# A nanobody on the sheet of a PepSY protein

The binder covers a patch of β-sheet and its adjoining loops on a gammaproteobacterial protein annotated as propeptide, PepSY and peptidase M4. The binder is a nanobody, and both chains are numbered sequentially.

Target: MQAKKAMLTALFLGTATLTAGAYADDVGPDQAMKLVQEGKVKSFEELNKAALDQHPNARIEETELEKEFGGYVYKVELRDQDNVQWDVELNAANGEVIRNERDD

Starting nanobody: QVQLAESGGGLVQAGGSLRLSCAASGRTDSIFAMGWFRQAPGKERDFVAGIWLQNGTTYYADSVKGRFTITRDNYKNTLYLQMDSLKPEDTAVYYCKGAVSTGSGSGYYFVWGQGTLVTVSS

Predicted structure:
């Protein structure tokens, strides 16, 4: 739980979109595009691929970009072909996997 | 679970230096990022410096770049903030913050220390 975190999530069947932030501490789509253009985060195509590489044949259900500790976390919820949900969290600046866990 | 304890605050003259420490205890292998935040009287808590532990990447607020250095001693699970060329506007309560992976399904959560006061006098 964190006081500076707010989140809007768009959930689409079989696809994922970056969530729009309604509050100041989330990264909305416009700011997210600026961060990619400035080279501060990888493209969402690259980040989505890095997440999907962790779970072949999964689909992305939800994505989110959050600013933390001066950097950015890209969060991806995946659904695999056995209907298991996975949470993959990446350092958005370089695509390194921070966390890759089965959702309870 | 994870607990953070800051130390090293105090009174220092402008232009001086101070080093803050943040000792982490508990499940410290679950921490993936740590940082320093500060709160001046009547202000919101602001980011100062952060470090991402997997690759050691550091970030600094513009107001402290070139003056402050964040480091970590992995063996002691201790985060440091070396503060050089201190200014009266650096006066604040400094807080250590950690991001802790839950180990199952729910992402991560934050922990805060109780804070240490830094006063910079002219």
């Amino acid at each position: 739980m964190q006081a500076k975190k707010a989140m809007l999530t768009a959930l689409f069947l079989g696809t994922a979109t970056l969530t729009a932030g309604a509050y100041a501490d989330d990264v909305g789509p416009d700011q997210a595009m600026k961060l990619v253009q400035e080279g501060k985060v990888k493209s969402f195509e690259e980040l989505n691929k890095a997440a999907l590489d962790q779970h072949p044949n999964a689909r992305i259900e939800e994505t989110e970009l959050e600013k933390e500790f001066g950097g950015y976390v890209y969060k991806v919820e995946l659904r695999d072909q056995d209907n298991v949900q996975w949470d993959v969290e990446l350092n958005a600046a370089n695509g390194e996997v921070i966390r890759n866990e089965r959702d309870d | 679970q994870v607990q953070l304890a800051e130390s090293g605050g105090g009174l220092v003259q402008a232009g001086g230096s101070l080093r803050l420490s943040c000792a982490a205890s508990g499940r410290t292998d679950s921490i993936f990022a740590m940082g320093w935040f500060r709160q001046a009287p009547g202000k919101e808590r602001d980011f100062v410096a952060g470090i991402w532990l997997q690759n050691g990447t550091t970030y600094y607020a513009d107001s402290v770049k070139g003056r402050f250095t964040i480091t970590r001693d992995n063996y002691k699970n201790t985060l440091y903030l070396q503060m050089d060329s201190l200014k009266p506007e650096d006066t604040a309560v400094y807080y250590c913050k950690g991001a802790v992976s839950t180990g199952s399904g729910s992402g991560y959560y934050f922990v805060w220390g109780q804070g240490t006061l830094v006063t910079v006098s002219s």

The target's F69 sits in a loop, with E68, K75 and E89 on nearby strands and I98, R99 and N100 along another. Every structure and effect described here is computed by prediction, and none is measured. Each variant is compared with the reference, the best design up to that point.

## Around the target's F69

G35Q/S104N/F110V changes a CDR1 glycine that grazes target F69, a CDR3 serine with a backbone hydrogen bond to target R99, and a CDR3 ring lying against target Q2, E68 and F69. This variant is predicted to bind much worse. It has no reliable pose; crowding at 35 or loss of the ring are plausible causes, but the mutations cannot be separated.

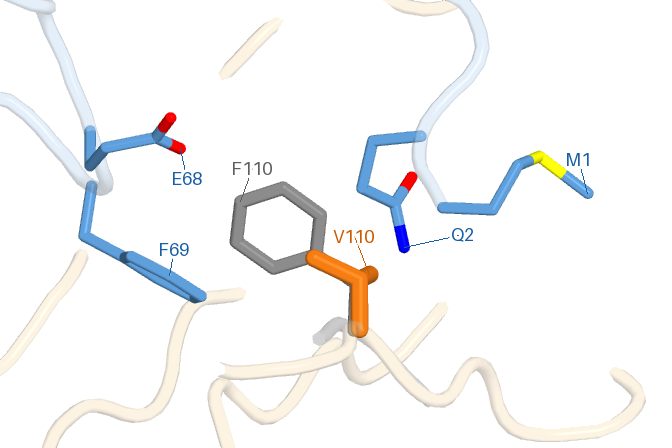
F110V on the earlier pose near target Q2, E68 and F69, with the old side chain gray, the new one orange and target residues blue. In every panel, a dashed line is a polar contact in that particular model; the text goes by what most predictions agree on, which may be fewer bonds.

A99V enlarges a CDR3 alanine that rests on target F69. When it enters the reference, predicted binding is greatly weakened. The model cannot place the binder with confidence, and I suspect there is no room for a branched side chain here.

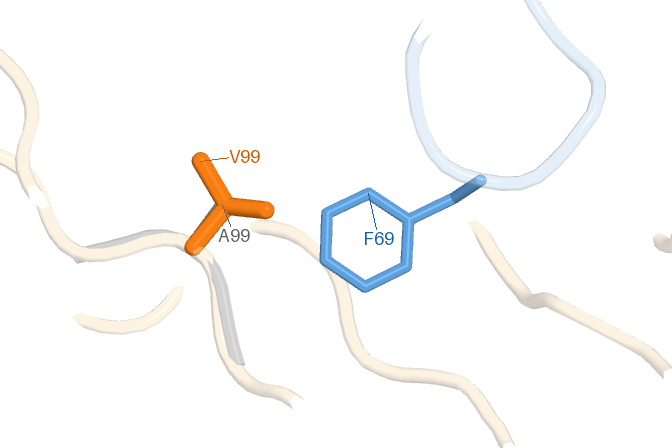
A99V on the earlier pose, beside target F69.

D29S/W52Y pairs a CDR1 position lacking steady contact with the CDR2 tryptophan that spans target E68, G71, Y72, V73, N91 and I98. The variant is predicted to engage the target less strongly than the reference. Its pose is uncertain. Tyrosine may cover that broad patch poorly, though D29S could contribute.

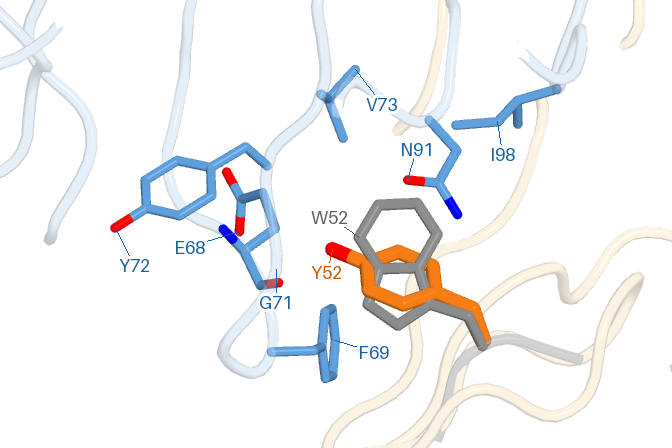
W52Y on the earlier pose, among target E68, V73, N91 and I98.

A99G removes the methyl group that rests on target F69. The predicted call is enhanced binding, and this becomes the reference. Glycine only brushes F69, but binder F32 and W52 now reach that ring, while binder S104 loses its backbone bond to target R99. The extra room probably lets F69 settle among the binder's aromatics.

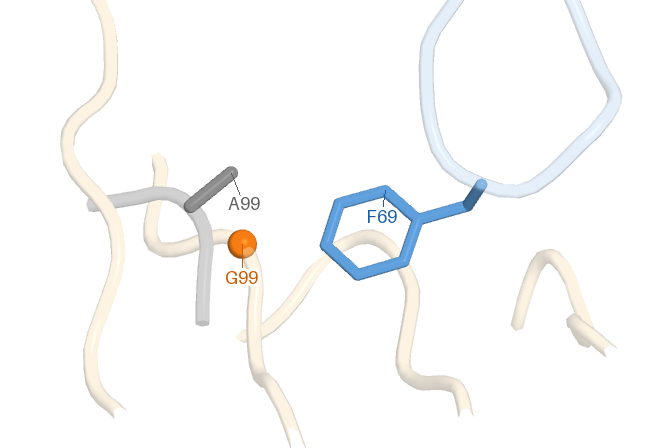
A99G beside target F69.

## CDR3 across the strands

S101T adds a methyl to a CDR3 serine that just reaches target I98. Here the prediction is better binding, so the mutation is kept. Threonine lies against target R99; binder G107 gains a backbone hydrogen bond to R99, and binder G105 loses one to target E101. The added packing may explain the gain.

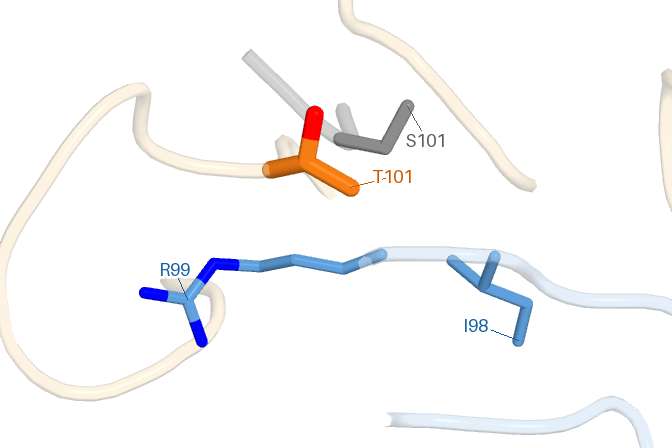
S101T with target I98 and R99.

G107T/Y108I replaces a glycine bonded through its backbone to target R99 and a tyrosine that hydrogen-bonds to target E66 and E68 while covering V73, K75 and E89. With both introduced, predicted binding is essentially unchanged, and the reference stays. T107 skims target K75, E89 and R99, and I108 rests on E89. The lost hydrogen bonds apparently add little net value.

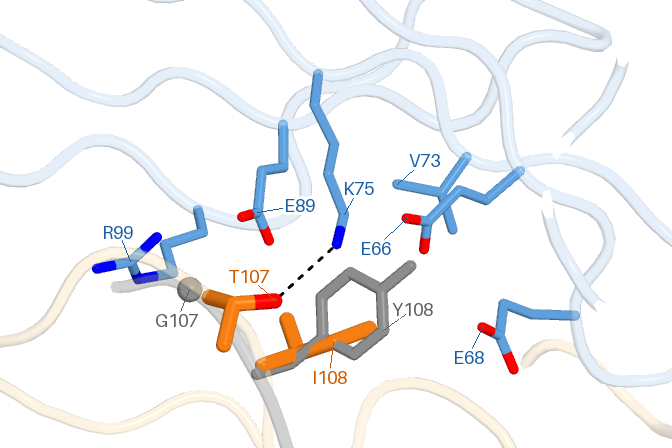
G107T/Y108I with target E66, E68, K75, E89 and R99.

T58I/Y108K/F110Y changes that same tyrosine, a CDR2 threonine with no steady contact, and the phenylalanine on target E68 and F69. The variant is expected to engage more strongly, and all three mutations carry forward. In a shifted pose, K108 forms salt bridges with target E68 and E89, Y110 hydrogen-bonds to E68, and I58 still has no steady partner. Pairing with the acids plausibly outweighs the nearby like charge of target K75 and the loss of the binder's G105 and G107 backbone bonds to target R99.

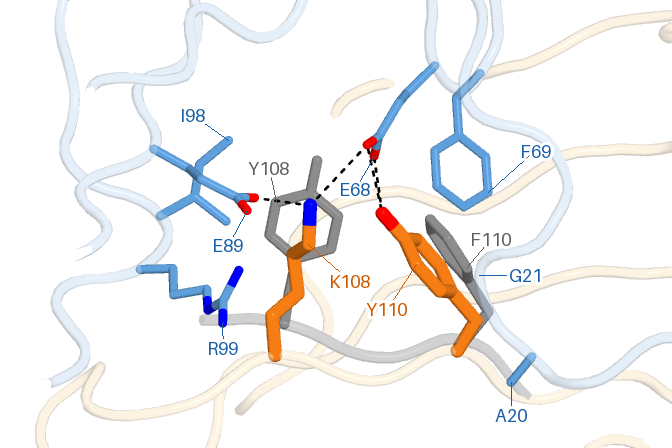
Y108K/F110Y near target E68, F69, E89 and R99, with the old binder laid onto the new pose.

## The target's E68 and its neighbours

F32Y/G99N/Y110N alters the CDR1 ring on target F69 and I98, the glycine beside F69, and the tyrosine on E68 and F69. The predicted call is sharply reduced binding. The pose moves, and although Y32 and N99 both hydrogen-bond to target E68, N110 loses contact and binder W52 leaves F69. New polar bonds seem a poor trade for the aromatic enclosure.

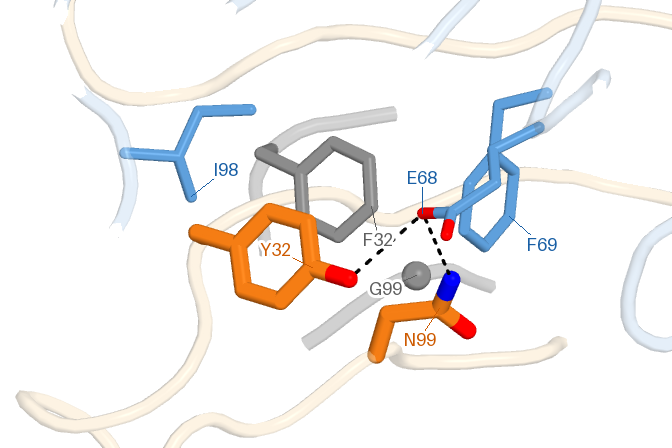
F32Y/G99N with target E68, F69 and I98.

K108Y puts tyrosine back in place of the lysine bridging target E68 and E89. This variant is modelled as binding much worse. The pose shifts, and the ring lies on target K75 and E89 with no salt bridges. As a single mutation, it shows that lysine matters in this background, probably through its charge.

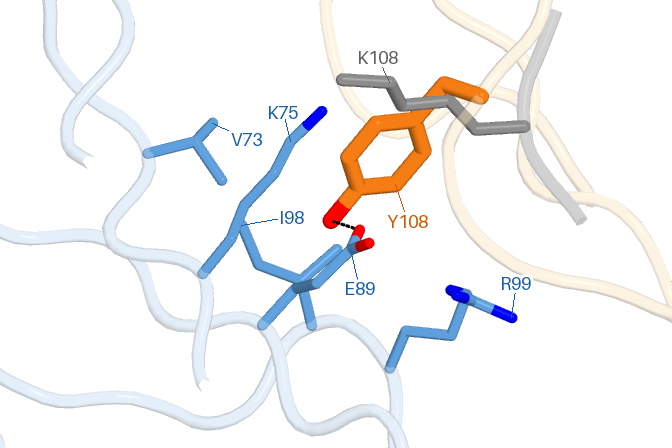
K108Y near target K75, E89 and R99, with the old binder laid onto the new pose.

A33W/G107S/Y110G changes a CDR1 alanine against target F69, a glycine lightly touching target R99 and E101, and the tyrosine on E68 and F69. When these enter the reference, predicted binding falls steeply. No dependable pose emerges. Bulk at 33 and a missing ring at 110 could each spoil the fit around F69.

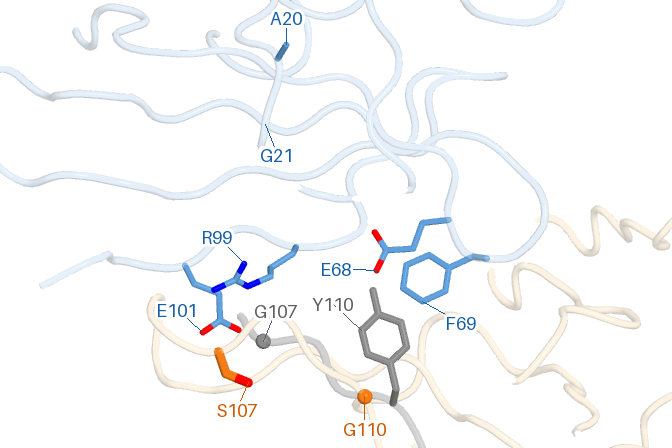
G107S/Y110G with target E68, F69, R99 and E101.

F32D puts an acid in place of the ring on target F69 and I98. The variant is predicted to engage less strongly. Aspartate finds no steady partner, and in the shifted pose binder W52 leaves target E68 and F69. A carboxylate cannot replace the hydrophobic surface and may also be repelled by E68.

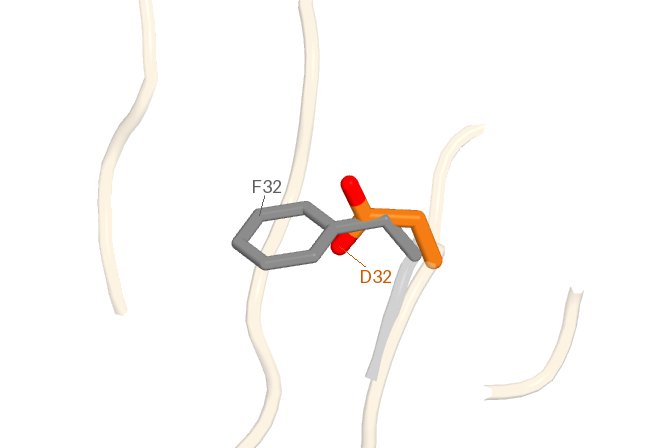
F32D, with the old binder laid onto the new pose and no target residue close enough to draw.

F32Y/G105N changes the same ring along with a CDR3 glycine that pairs, backbone to backbone, with target N100. The predicted call is enhanced binding, and both mutations join the reference. Y32 keeps the packing on target F69 and I98 and adds a hydrogen bond to E68. N105 grazes target W86 and N100, and the backbone pairing passes to binder S106. Either mutation could be responsible, but the earlier loss with F32Y now looks attributable to its companions.

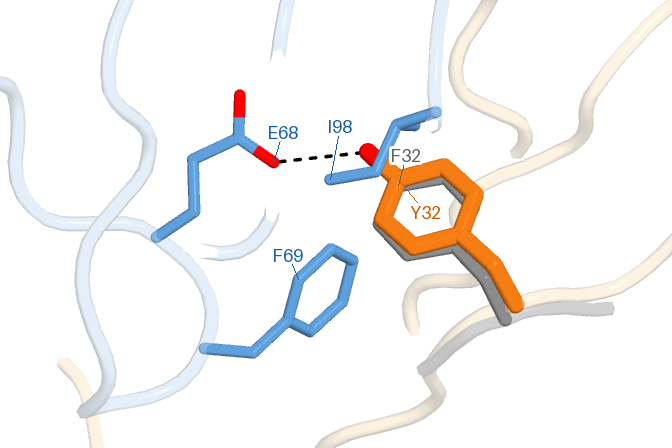
F32Y with target E68, F69 and I98.

## CDR1, CDR2 and the rim of the site

G50I enlarges a CDR2 glycine in faint contact with target F69. The prediction for this variant is much worse binding. Isoleucine does pack against F69, but the binder adopts a different pose, suggesting that the side chain fills space F69 needs.

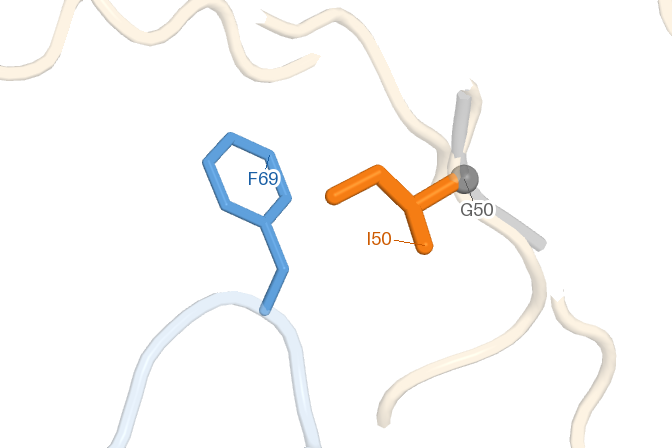
G50I beside target F69, with the old binder laid onto the new pose.

Y32V/A33P/N105H replaces the tyrosine on target E68, F69 and I98, the alanine against F69, and the asparagine near W86 and N100. With these introduced, predicted binding is greatly weakened. The pose slides, none of the new residues holds a contact, and binder M34 meets target F69 while binder W52 leaves it. Losing the ring may be the cause, or proline may reshape CDR1.

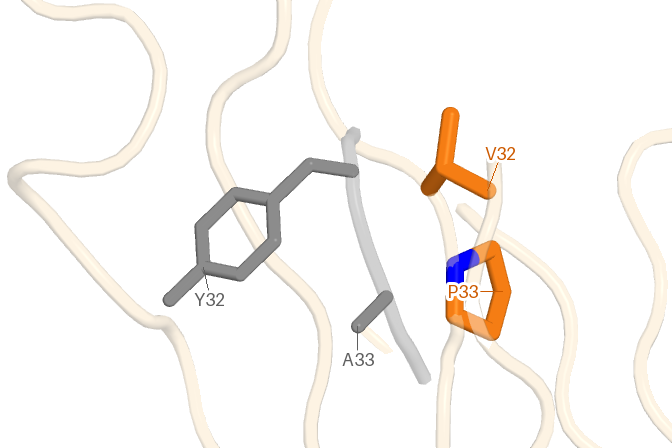
Y32V/A33P, with the old binder laid onto the new pose and no target residue close enough to draw.

T57N/T101S/S106R changes a CDR2 threonine without steady contact, the threonine now resting on target I98, and the serine paired with target N100. The variant is expected to engage more strongly and becomes the reference. R106 keeps the backbone pairing, lies along target R99 and N100, and hydrogen-bonds to the backbone of V97. S101 bonds to the backbone of target I98, and N57 brushes target A93. A better grip on this stretch is the likely reason; since threonine won earlier at 101, the preference there may depend on its neighbours.

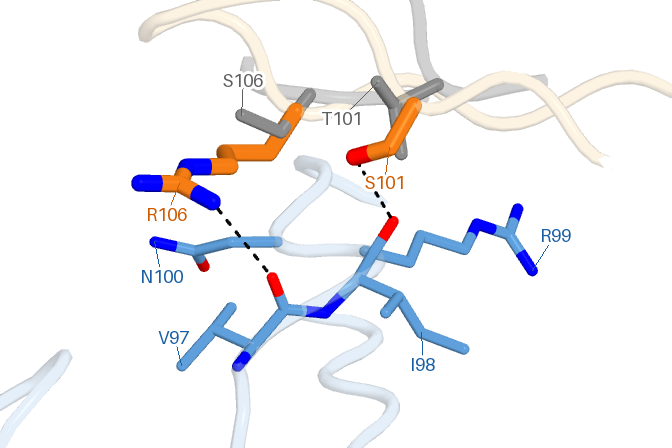
T101S/S106R with target V97, I98, R99 and N100.

Y32K/Y110G removes two tyrosines that each hydrogen-bond to target E68 and pack on F69. The predicted call is a large reduction in binding. Neither replacement keeps a contact, and binder W52 moves from E68 and F69 toward target G71 and Y72. A positive charge at 32 apparently cannot make up for the two rings.

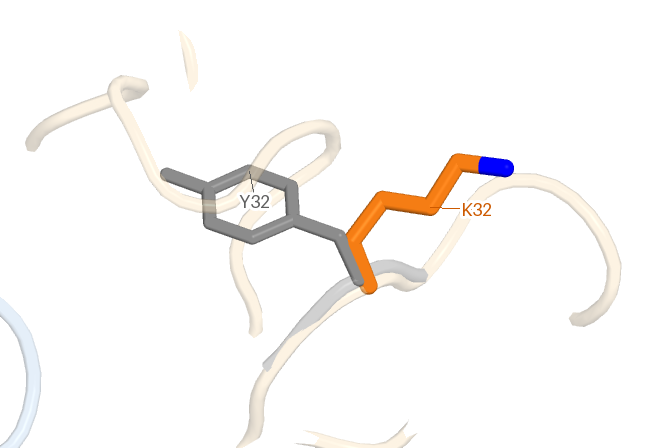
Y32K, with the old binder laid onto the new pose and no target residue close enough to draw.

Y59W enlarges the CDR2 ring lying over target G70 and G71. This variant is predicted to bind worse. Tryptophan keeps both contacts and also reaches target K40 and Y72, so the contacts do not explain the loss.

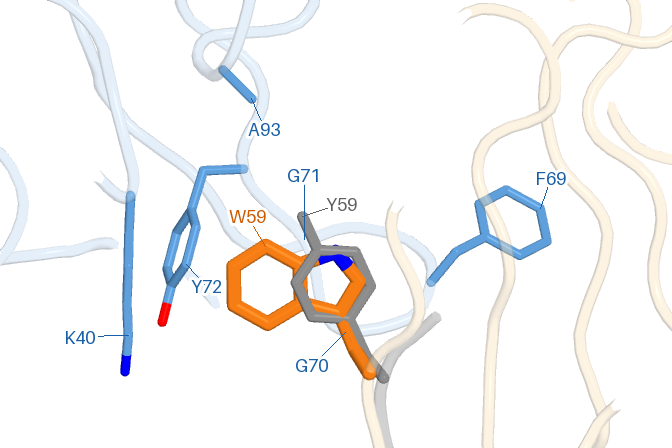
Y59W with target K40, G70, G71 and Y72.

G98L/Y110H changes a CDR3 glycine at the fringe of target F69 and the tyrosine on E68 and F69. When the pair is introduced, predicted binding is essentially unchanged, and the reference stays. L98 only brushes F69, while H110 packs on it without the hydrogen bond to E68. This suggests that the ring at 110 matters more than the hydroxyl.

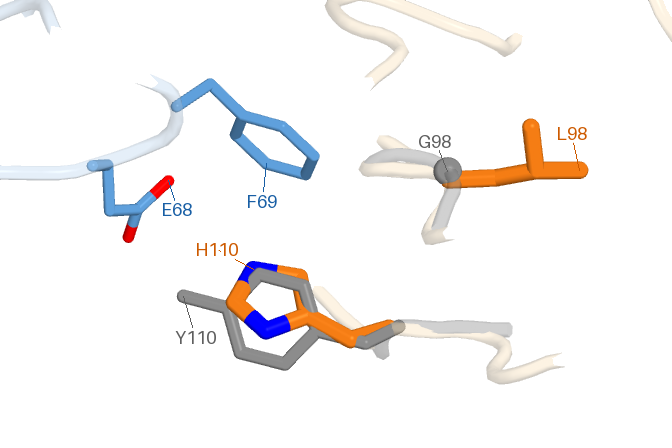
G98L/Y110H with target E68 and F69.

## What this surface wants

The best design is the T57N/T101S/S106R variant. Relative to the start it carries F32Y/T57N/T58I/A99G/G105N/S106R/Y108K/F110Y, with serine restored at 101. It is predicted to bind far better, through a confidently modelled interface.

Final nanobody: QVQLAESGGGLVQAGGSLRLSCAASGRTDSIYAMGWFRQAPGKERDFVAGIWLQNGNIYYADSVKGRFTITRDNYKNTLYLQMDSLKPEDTAVYYCKGGVSTGSNRGKYYVWGQGTLVTVSS

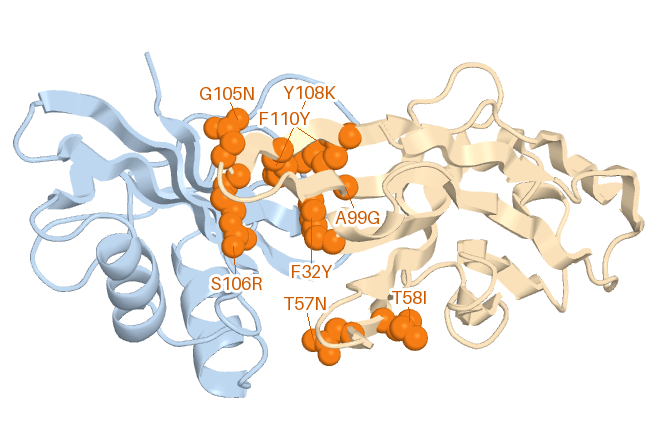
The final complex, with the target pale blue, the binder pale orange and side chains that differ from the start as orange spheres.

The predictions favor a roomy aromatic pocket for target F69. Binder Y32, W52 and Y110 line it, together with A33, K97 and the framework's F37 and F47, which no variant tests. Glycine is preferred at binder positions 50 and 99, where it seems to leave room for the ring.

Around that pocket, they favor lysine at binder 108 between target E68 and E89, and tyrosine at 59 over target G70 and G71. Along target V97 to N100, the favored arrangement has a small hydroxyl side chain at binder 101 and arginine at 106, though that arginine is never tested alone.

The things to avoid are bulk at binder 50 or 99, an acid at 32, and tryptophan at 59. Every variant that gives up the ring at 32 or 110 also has weaker predicted binding, although most carry other mutations too. Extra hydrogen bonds to target E68 look worthwhile only while the packing around F69 stays intact.